# An antibody Fv against a bacterial DUF6434 domain-containing protein

Target sequence: MEKFDWHKNPIDDYTIITDSYKTTQNVRRYFKSKFGESFKFDRTFMDWMKNATGLTMADAAQEWIRRQASK

Starting heavy chain (HC) and light chain (LC), each numbered sequentially: VH: EVQLVESGGGLVQPGGSLRLSCAASGYTFSKYILHWVRQAPGKGLEWVGYNFAKSGITNYNEKFKGRFTISSDKSKNTAYLQMNSLRAEDTAVYYCSRYDSLTPREYWGQGTLVTVSS VL: DIQMTQSPSSLSASVGDRVTITCRASQAITYFLAWYQQKPGKAPKLLIYSAGFLATGVPSRFSGSGSGTDFTLTISSLQPEDFATYYCQEIFSFPYTFGQGTKVEIK

The predicted pose of the binder on its target:
Amino acid sequence: MEKFDWHKNPIDDYTIITDSYKTTQNVRRYFKSKFGESFKFDRTFMDWMKNATGLTMADAAQEWIRRQASK
Amino acid sequence: EVQLVESGGGLVQPGGSLRLSCAASGYTFSKYILHWVRQAPGKGLEWVGYNFAKSGITNYNEKFKGRFTISSDKSKNTAYLQMNSLRAEDTAVYYCSRYDSLTPREYWGQGTLVTVSS
Amino acid sequence: DIQMTQSPSSLSASVGDRVTITCRASQAITYFLAWYQQKPGKAPKLLIYSAGFLATGVPSRFSGSGSGTDFTLTISSLQPEDFATYYCQEIFSFPYTFGQGTKVEIK
């Protein structure tokens, strides 16, 4: 069975967050492409991503938006 | 081999309902997002939404929310598109597709025609 | 919603011609754009993902370029089997909008 490589495989809105998720440069690139080069993980969002198994990267992008709006 | 087969299309009167099925085989159904896309006769493509069977997550094109419901049954390897309050403009071929971002490629069914007419 | 505008709506070309189709997004979508080919009576086929990467099994005569709002699909040497309608699609935000299509006819 093929396994998603969070360092190499292309990441888009349809990518499923799995138990193998890691906050890689590839993941940072996805978020920067969505929200601009100023995007930076904070600790709480990084932790949220680690517990987001079963969601899509689109769901993660929506969660980031929600967190920015609540500041 | 991956196969997707849509069914359940047909002629229905305005205001009626239909449930489309997308029977999947040749892969682990629950591990992939399955999309619904439609195409009115002689027109372009329109994204309807998707379902991820493992988690039950569903996302919609907002113009269909409230009338269309996407679901799946993991035990039958089948996705569903329930269409209610159908209108003439819902006449289209409805496709299901599986996108695989790991080895970027798509598998599509042959489509099923829905005709909404008096 | 993001509007995707394709140009031209149709074209006629000869075998061996270089064909260029454009797609313009109503807002920046960086690289989240796909290109599809659809032949009459068939389901669409993914050609290009992430603006410039070929999907599995797609011939190298197809290429994609662009970022931001302006994107291009190029067929370097048109073949008889390339008679089809081509669509772009943004995968940036819901709803994932397609362009209206470009019909390519072989002279």

All structures and outcomes here were computed, and none was measured experimentally.

## CDR-L3, CDR-H3 and CDR-H1 around target Lys34 and Tyr14

With LC F92V, the binder was predicted to fall far short of the starting design. In CDR-L3, Phe92 had packed against target Lys34 and hydrogen-bonded to it through its own backbone. The valine mutant could not be placed reliably, perhaps because a short, branched side chain cannot cover a lysine's long aliphatic stem.

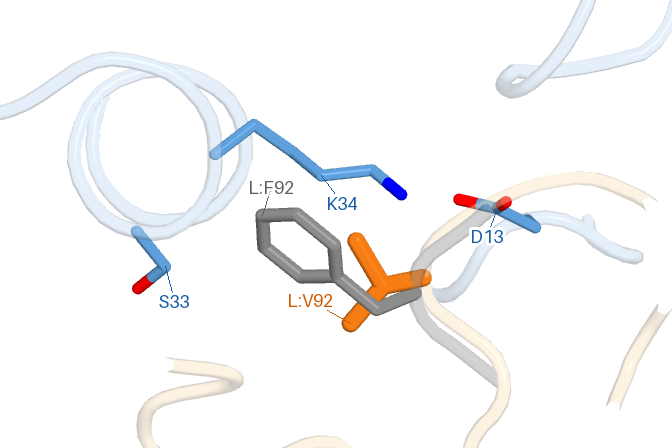
LC F92V overlaid on the earlier pose near target Asp13, Ser33 and Lys34, with the old side chain gray, the new one orange and target residues blue. The close-ups each come from a single predicted structure, whose polar contacts are dashed; the text follows the consensus of the predictions, so the two can differ.

The HC Y99F mutant was dropped, with far worse predicted binding. Tyr99 in CDR-H3 had lain against target Tyr14 and hydrogen-bonded to Asp12. Phenylalanine lacks only the hydroxyl, yet no dependable pose emerged, suggesting that the polar tip mattered.

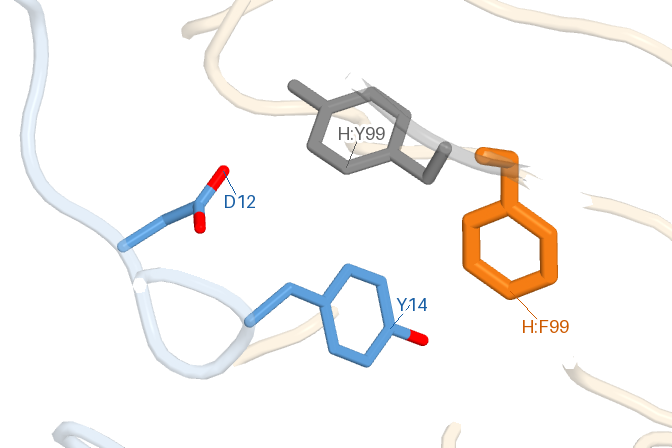
HC Y99F overlaid on the earlier pose beside target Asp12 and Tyr14.

For HC I33P, predicted affinity was higher, and this mutant became the working design. Ile33 in CDR-H1 had touched target Tyr14, Ile16 and Thr56, of which proline kept only Thr56. Elsewhere, HC Tyr32 reached target Ile16, HC Tyr50 hydrogen-bonded to Asp59 and LC Phe94 met Gln62, although LC Tyr96 left Tyr14. The compact, rigid proline may have let neighboring loops settle more favorably.

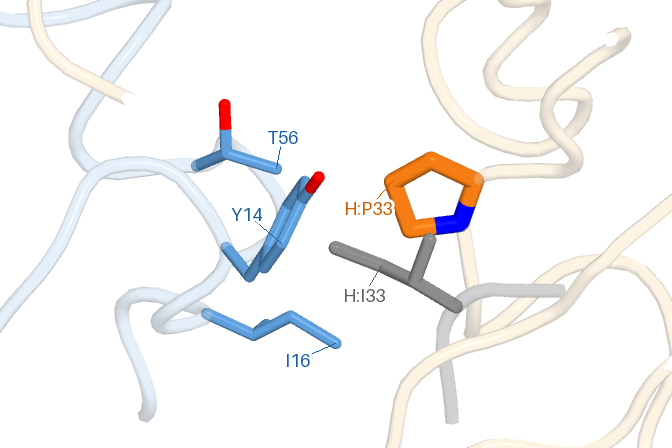
HC I33P with target Tyr14, Ile16 and Thr56.

Introducing HC Y99L sharply lowered predicted affinity. Tyr99 still packed on target Tyr14 in the working design, though its bond to Asp12 was no longer evident. Leucine, like phenylalanine, gave no reliable complex, so hydrophobic bulk alone apparently could not replace tyrosine.

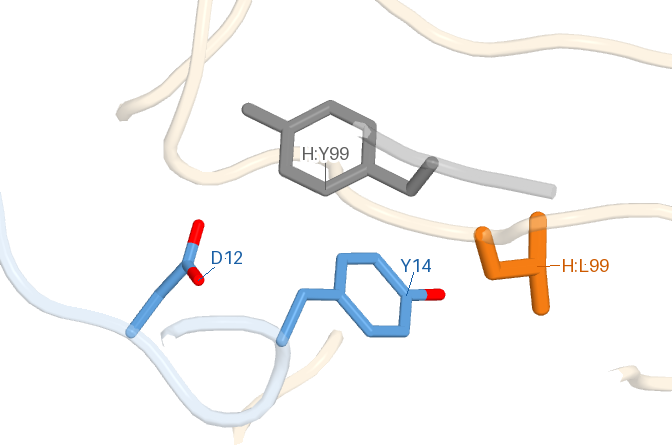
HC Y99L overlaid on the earlier pose beside target Asp12 and Tyr14.

Once LC I91D was introduced, the Fv became a much weaker binder in the model. Ile91 in CDR-L3 had rested against target Asp13 and Tyr14, whereas the mutant found no convincing pose. Aspartate probably both removed nonpolar packing and brought negative charge too close to target Asp12 and Asp13.

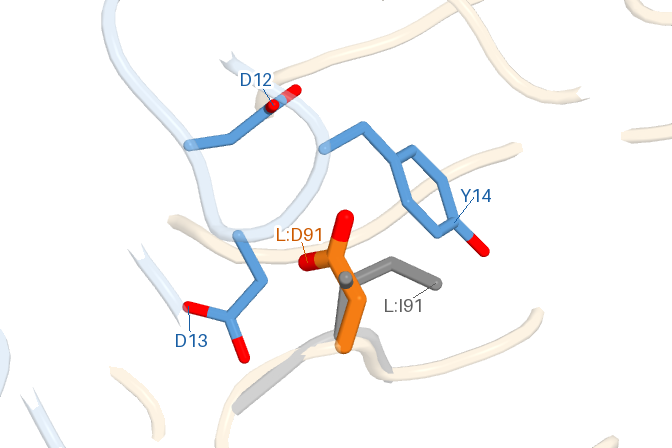
LC I91D overlaid on the earlier pose near target Asp12, Asp13 and Tyr14.

## CDR-L1 and the helix carrying target Ser33

When LC Y31V was modeled, the complex was strongly destabilized. Tyr31 had packed on target Ser33, and with valine the binding mode became uncertain. The shorter side chain may have lacked the reach, though that contact hardly explains so large an effect.

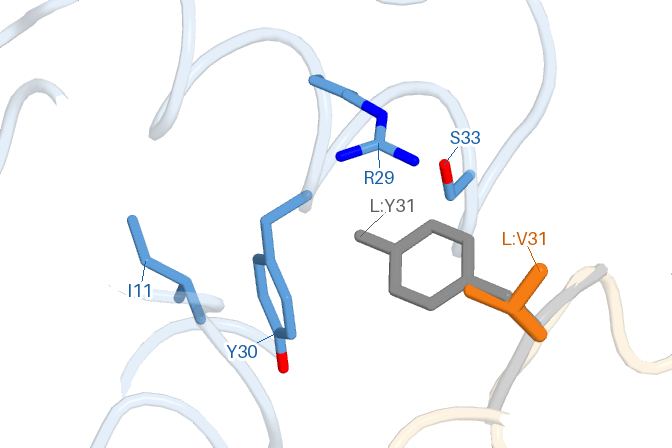
LC Y31V overlaid on the earlier pose near target Ile11, Arg29, Tyr30 and Ser33.

With LC F32Y, the binder was predicted to underperform the working design. Phe32 had nestled among target Asp12, Tyr30, Ser33 and Lys34. Tyrosine lost Lys34, and neighboring LC Tyr31 slipped off Ser33. The added hydroxyl gained no hydrogen bond to the target and probably displaced a snugly fitted ring.

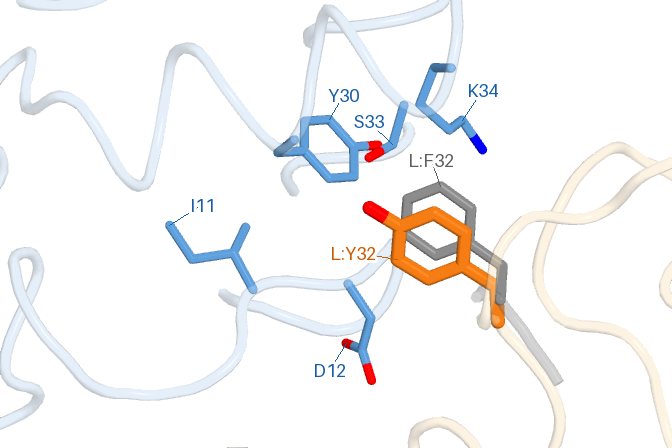
LC F32Y among target Ile11, Asp12, Tyr30, Ser33 and Lys34.

## CDR-H2 and CDR-H1 beside target Thr56

The HC F52G mutant was kept as the working design, with better predicted binding. Phe52 in CDR-H2 had covered target Gly54, Leu55 and Thr56. Glycine made no persistent contact and HC Lys54 also left target Gly54, but LC Tyr96 regained target Tyr14. Removing the ring may have let the Fv seat better on Tyr14, a reminder that a side chain can touch the target without helping.

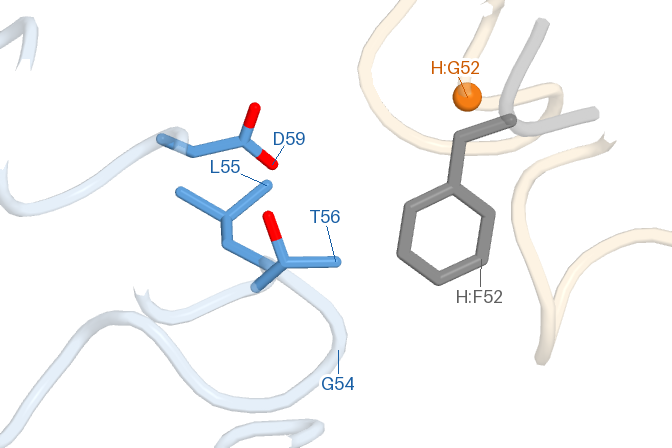
HC F52G near target Gly54, Leu55, Thr56 and Asp59.

For HC P33L, predicted affinity was lower than the working design's. Leucine touched target Ile16 and Thr56, just as proline did at this stage, but LC Tyr31 lost a hydrogen bond to the backbone of target Ile11. With both isoleucine and leucine trailing proline, a larger side chain here seemed to disturb the fit elsewhere.

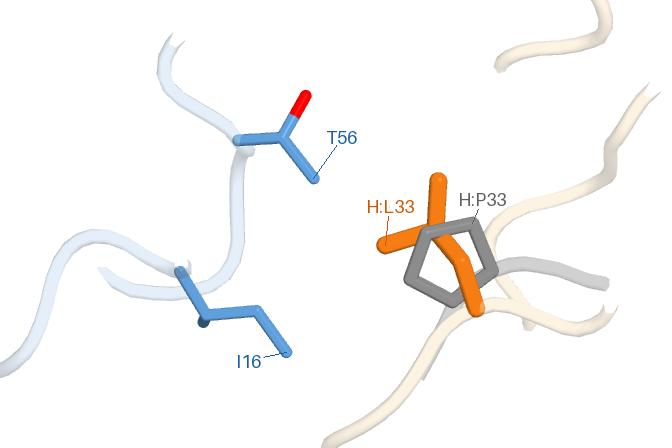
HC P33L with target Ile16 and Thr56.

## The CDR3 loops and the heavy-chain rim

Introducing HC S101A left predicted affinity about the same, and serine stayed. In CDR-H3, Ser101 had packed on target Phe4 and Thr15 and hydrogen-bonded to the backbone of Ile16, while alanine merely grazed Thr15. Those interactions apparently added little, perhaps because the hydroxyl could bond to water equally well.

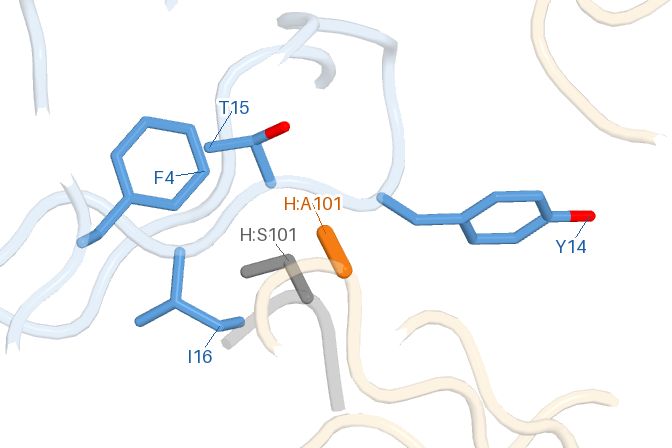
HC S101A near target Phe4, Tyr14, Thr15 and Ile16.

Once LC F92L was introduced, the Fv was predicted to be a far weaker binder. Leucine preserved both the packing on target Lys34 and the backbone hydrogen bond, so the contacts did not explain the loss. Taken with valine, it suggested a need for the broad aromatic face, possibly for a cation–π interaction with the lysine.

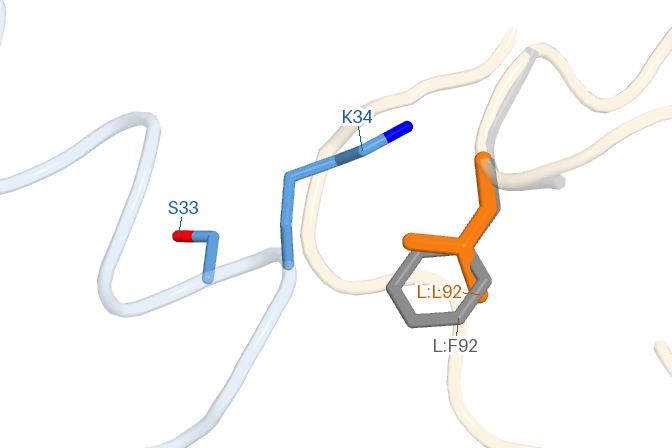
LC F92L beside target Ser33 and Lys34.

When HC K31Y was modeled, the complex was destabilized. Lys31 in CDR-H1 had only brushed target Ile16 and Gly54, and tyrosine brushed Ile16 alone. Such marginal contacts offered no clear cause, though the large ring found nothing substantial to pack against.

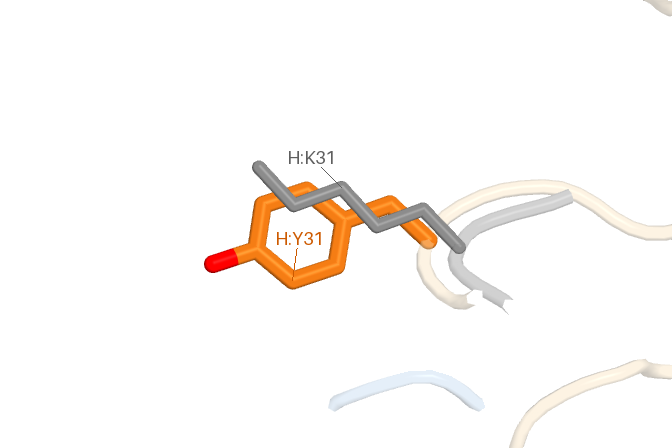
HC K31Y, with no target residue close enough to be drawn.

With HC S101R and HC L102Q together, the binder was predicted to outperform the working design, and both were carried forward. Arg101 gave up serine's contacts with target Phe4 and Ile16, kept Thr15, packed on Tyr14 and Asp12, and formed a salt bridge with Asp12. Gln102 retained leucine's packing on target Lys3 and Phe4 and added a hydrogen bond to the backbone of Glu2. A long cationic side chain suited the acidic loop chemically, but this mutant alone could not apportion the credit.

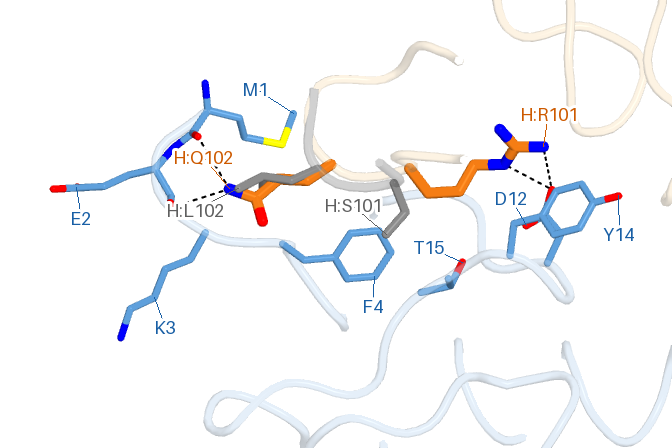
HC S101R and L102Q with target Met1 through Phe4, Asp12, Tyr14 and Thr15.

The LC Y96R mutant was dropped, as its predicted binding was far worse. Tyr96 in CDR-L3 had hydrogen-bonded to target Asp13 and packed against Asp13 and Tyr14. Arginine yielded no trustworthy pose despite the nearby carboxylate, so complementary charge apparently could not replace the ring's shape and bonding geometry.

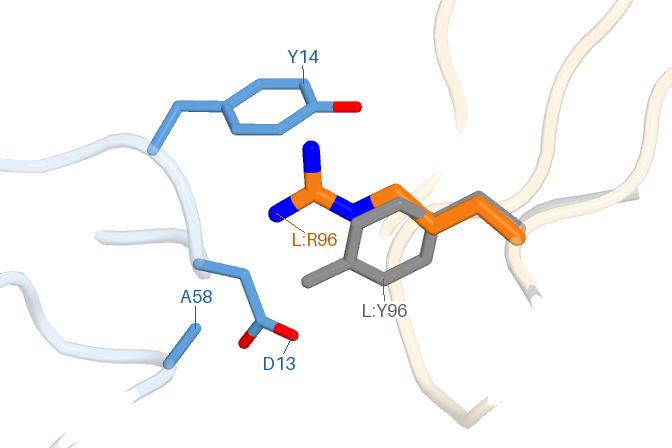
LC Y96R overlaid on the earlier pose near target Asp13, Tyr14 and Ala58.

For HC K31N, predicted affinity was similar, and lysine was retained. Both side chains only skimmed target Ile16. The positive charge thus seemed dispensable, and this peripheral position appeared to accept a small polar residue more readily than a bulky aromatic one.

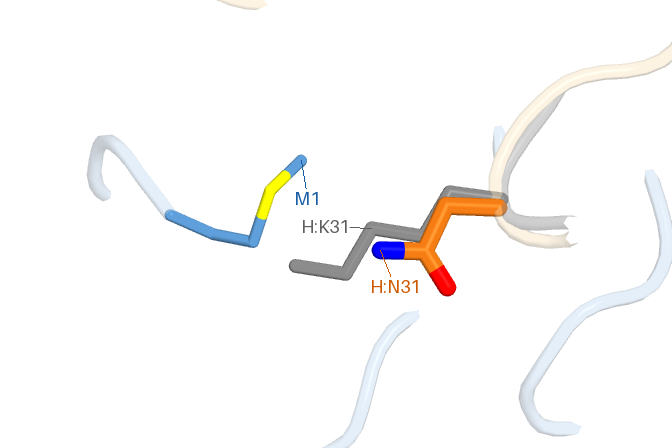
HC K31N near target Met1.

Introducing HC P33S with LC I91W greatly lowered predicted affinity. Serine barely reached target Thr56, where proline had packed. Tryptophan kept isoleucine's contact with target Tyr14, lost Asp13 and made a backbone hydrogen bond to Lys34. HC Arg101 also stopped packing on target Asp12, LC Tyr31 on Ser33 and LC Tyr96 on Tyr14. Crowding by the indole or a looser CDR-H1 could have been responsible, but neither substitution was tested alone.

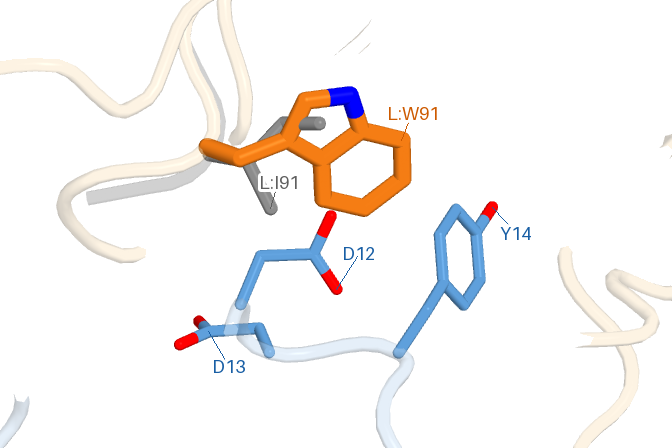
LC I91W beside target Asp12, Asp13 and Tyr14.

Once HC Q102L was introduced, the Fv was predicted to bind neither more tightly nor more weakly, and glutamine stayed. Leucine packed on target Glu2, Lys3 and Phe4 without glutamine's hydrogen bond to the Glu2 backbone, and LC Tyr31 lost its bond to target Ile11. Because this reversion kept Arg101 at no clear cost, the arginine probably supplied the pair's earlier gain.

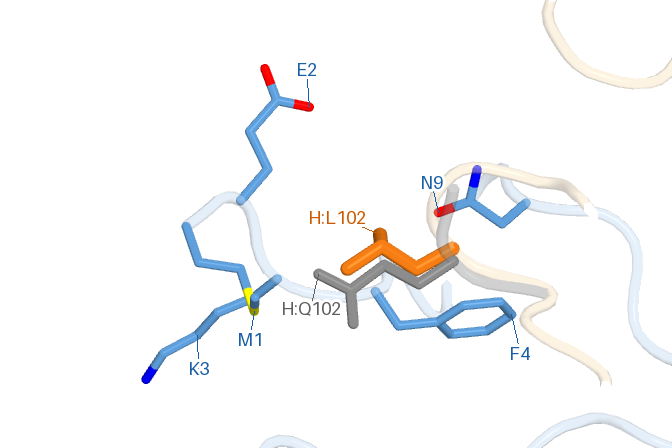
HC Q102L near target Met1 through Phe4 and Asn9.

## What the target asks of a binder

The best design carried HC I33P, F52G, S101R and L102Q. It was predicted to bind far better than the starting Fv, with a confidently modeled interface.

Final sequences: VH: EVQLVESGGGLVQPGGSLRLSCAASGYTFSKYPLHWVRQAPGKGLEWVGYNGAKSGITNYNEKFKGRFTISSDKSKNTAYLQMNSLRAEDTAVYYCSRYDRQTPREYWGQGTLVTVSS VL: DIQMTQSPSSLSASVGDRVTITCRASQAITYFLAWYQQKPGKAPKLLIYSAGFLATGVPSRFSGSGSGTDFTLTISSLQPEDFATYYCQEIFSFPYTFGQGTKVEIK

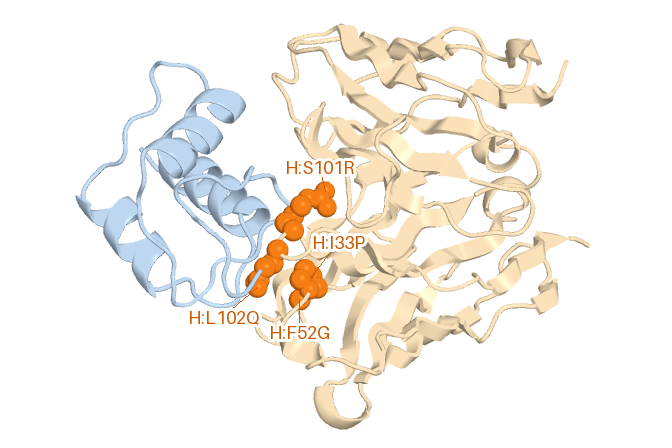
The final complex, with the target pale blue, the binder pale orange and side chains that differ from the start as orange spheres.

The predictions favored a close fit around the target loop from Asp12 to Tyr14: tyrosines at HC 99 and LC 96, nonpolar isoleucine at LC 91, and arginine at HC 101 to pair with Asp12. Against the helix bearing target Ser33 and Lys34, they favored aromatic rings, specifically LC Tyr31, Phe32 and Phe92. Near target Thr56 they preferred little bulk, with proline at HC 33 and glycine at HC 52. There was more latitude at HC 102, which took glutamine or leucine, and at HC 31, which took lysine or asparagine.

They argued against trading the central aromatics for aliphatic residues, placing aspartate beside the acidic loop, or replacing LC Tyr96 with arginine for charge alone. Tyrosine at HC 31 was also disfavored, as were changes as small as removing the hydroxyl of HC Tyr99 or adding one to LC Phe32.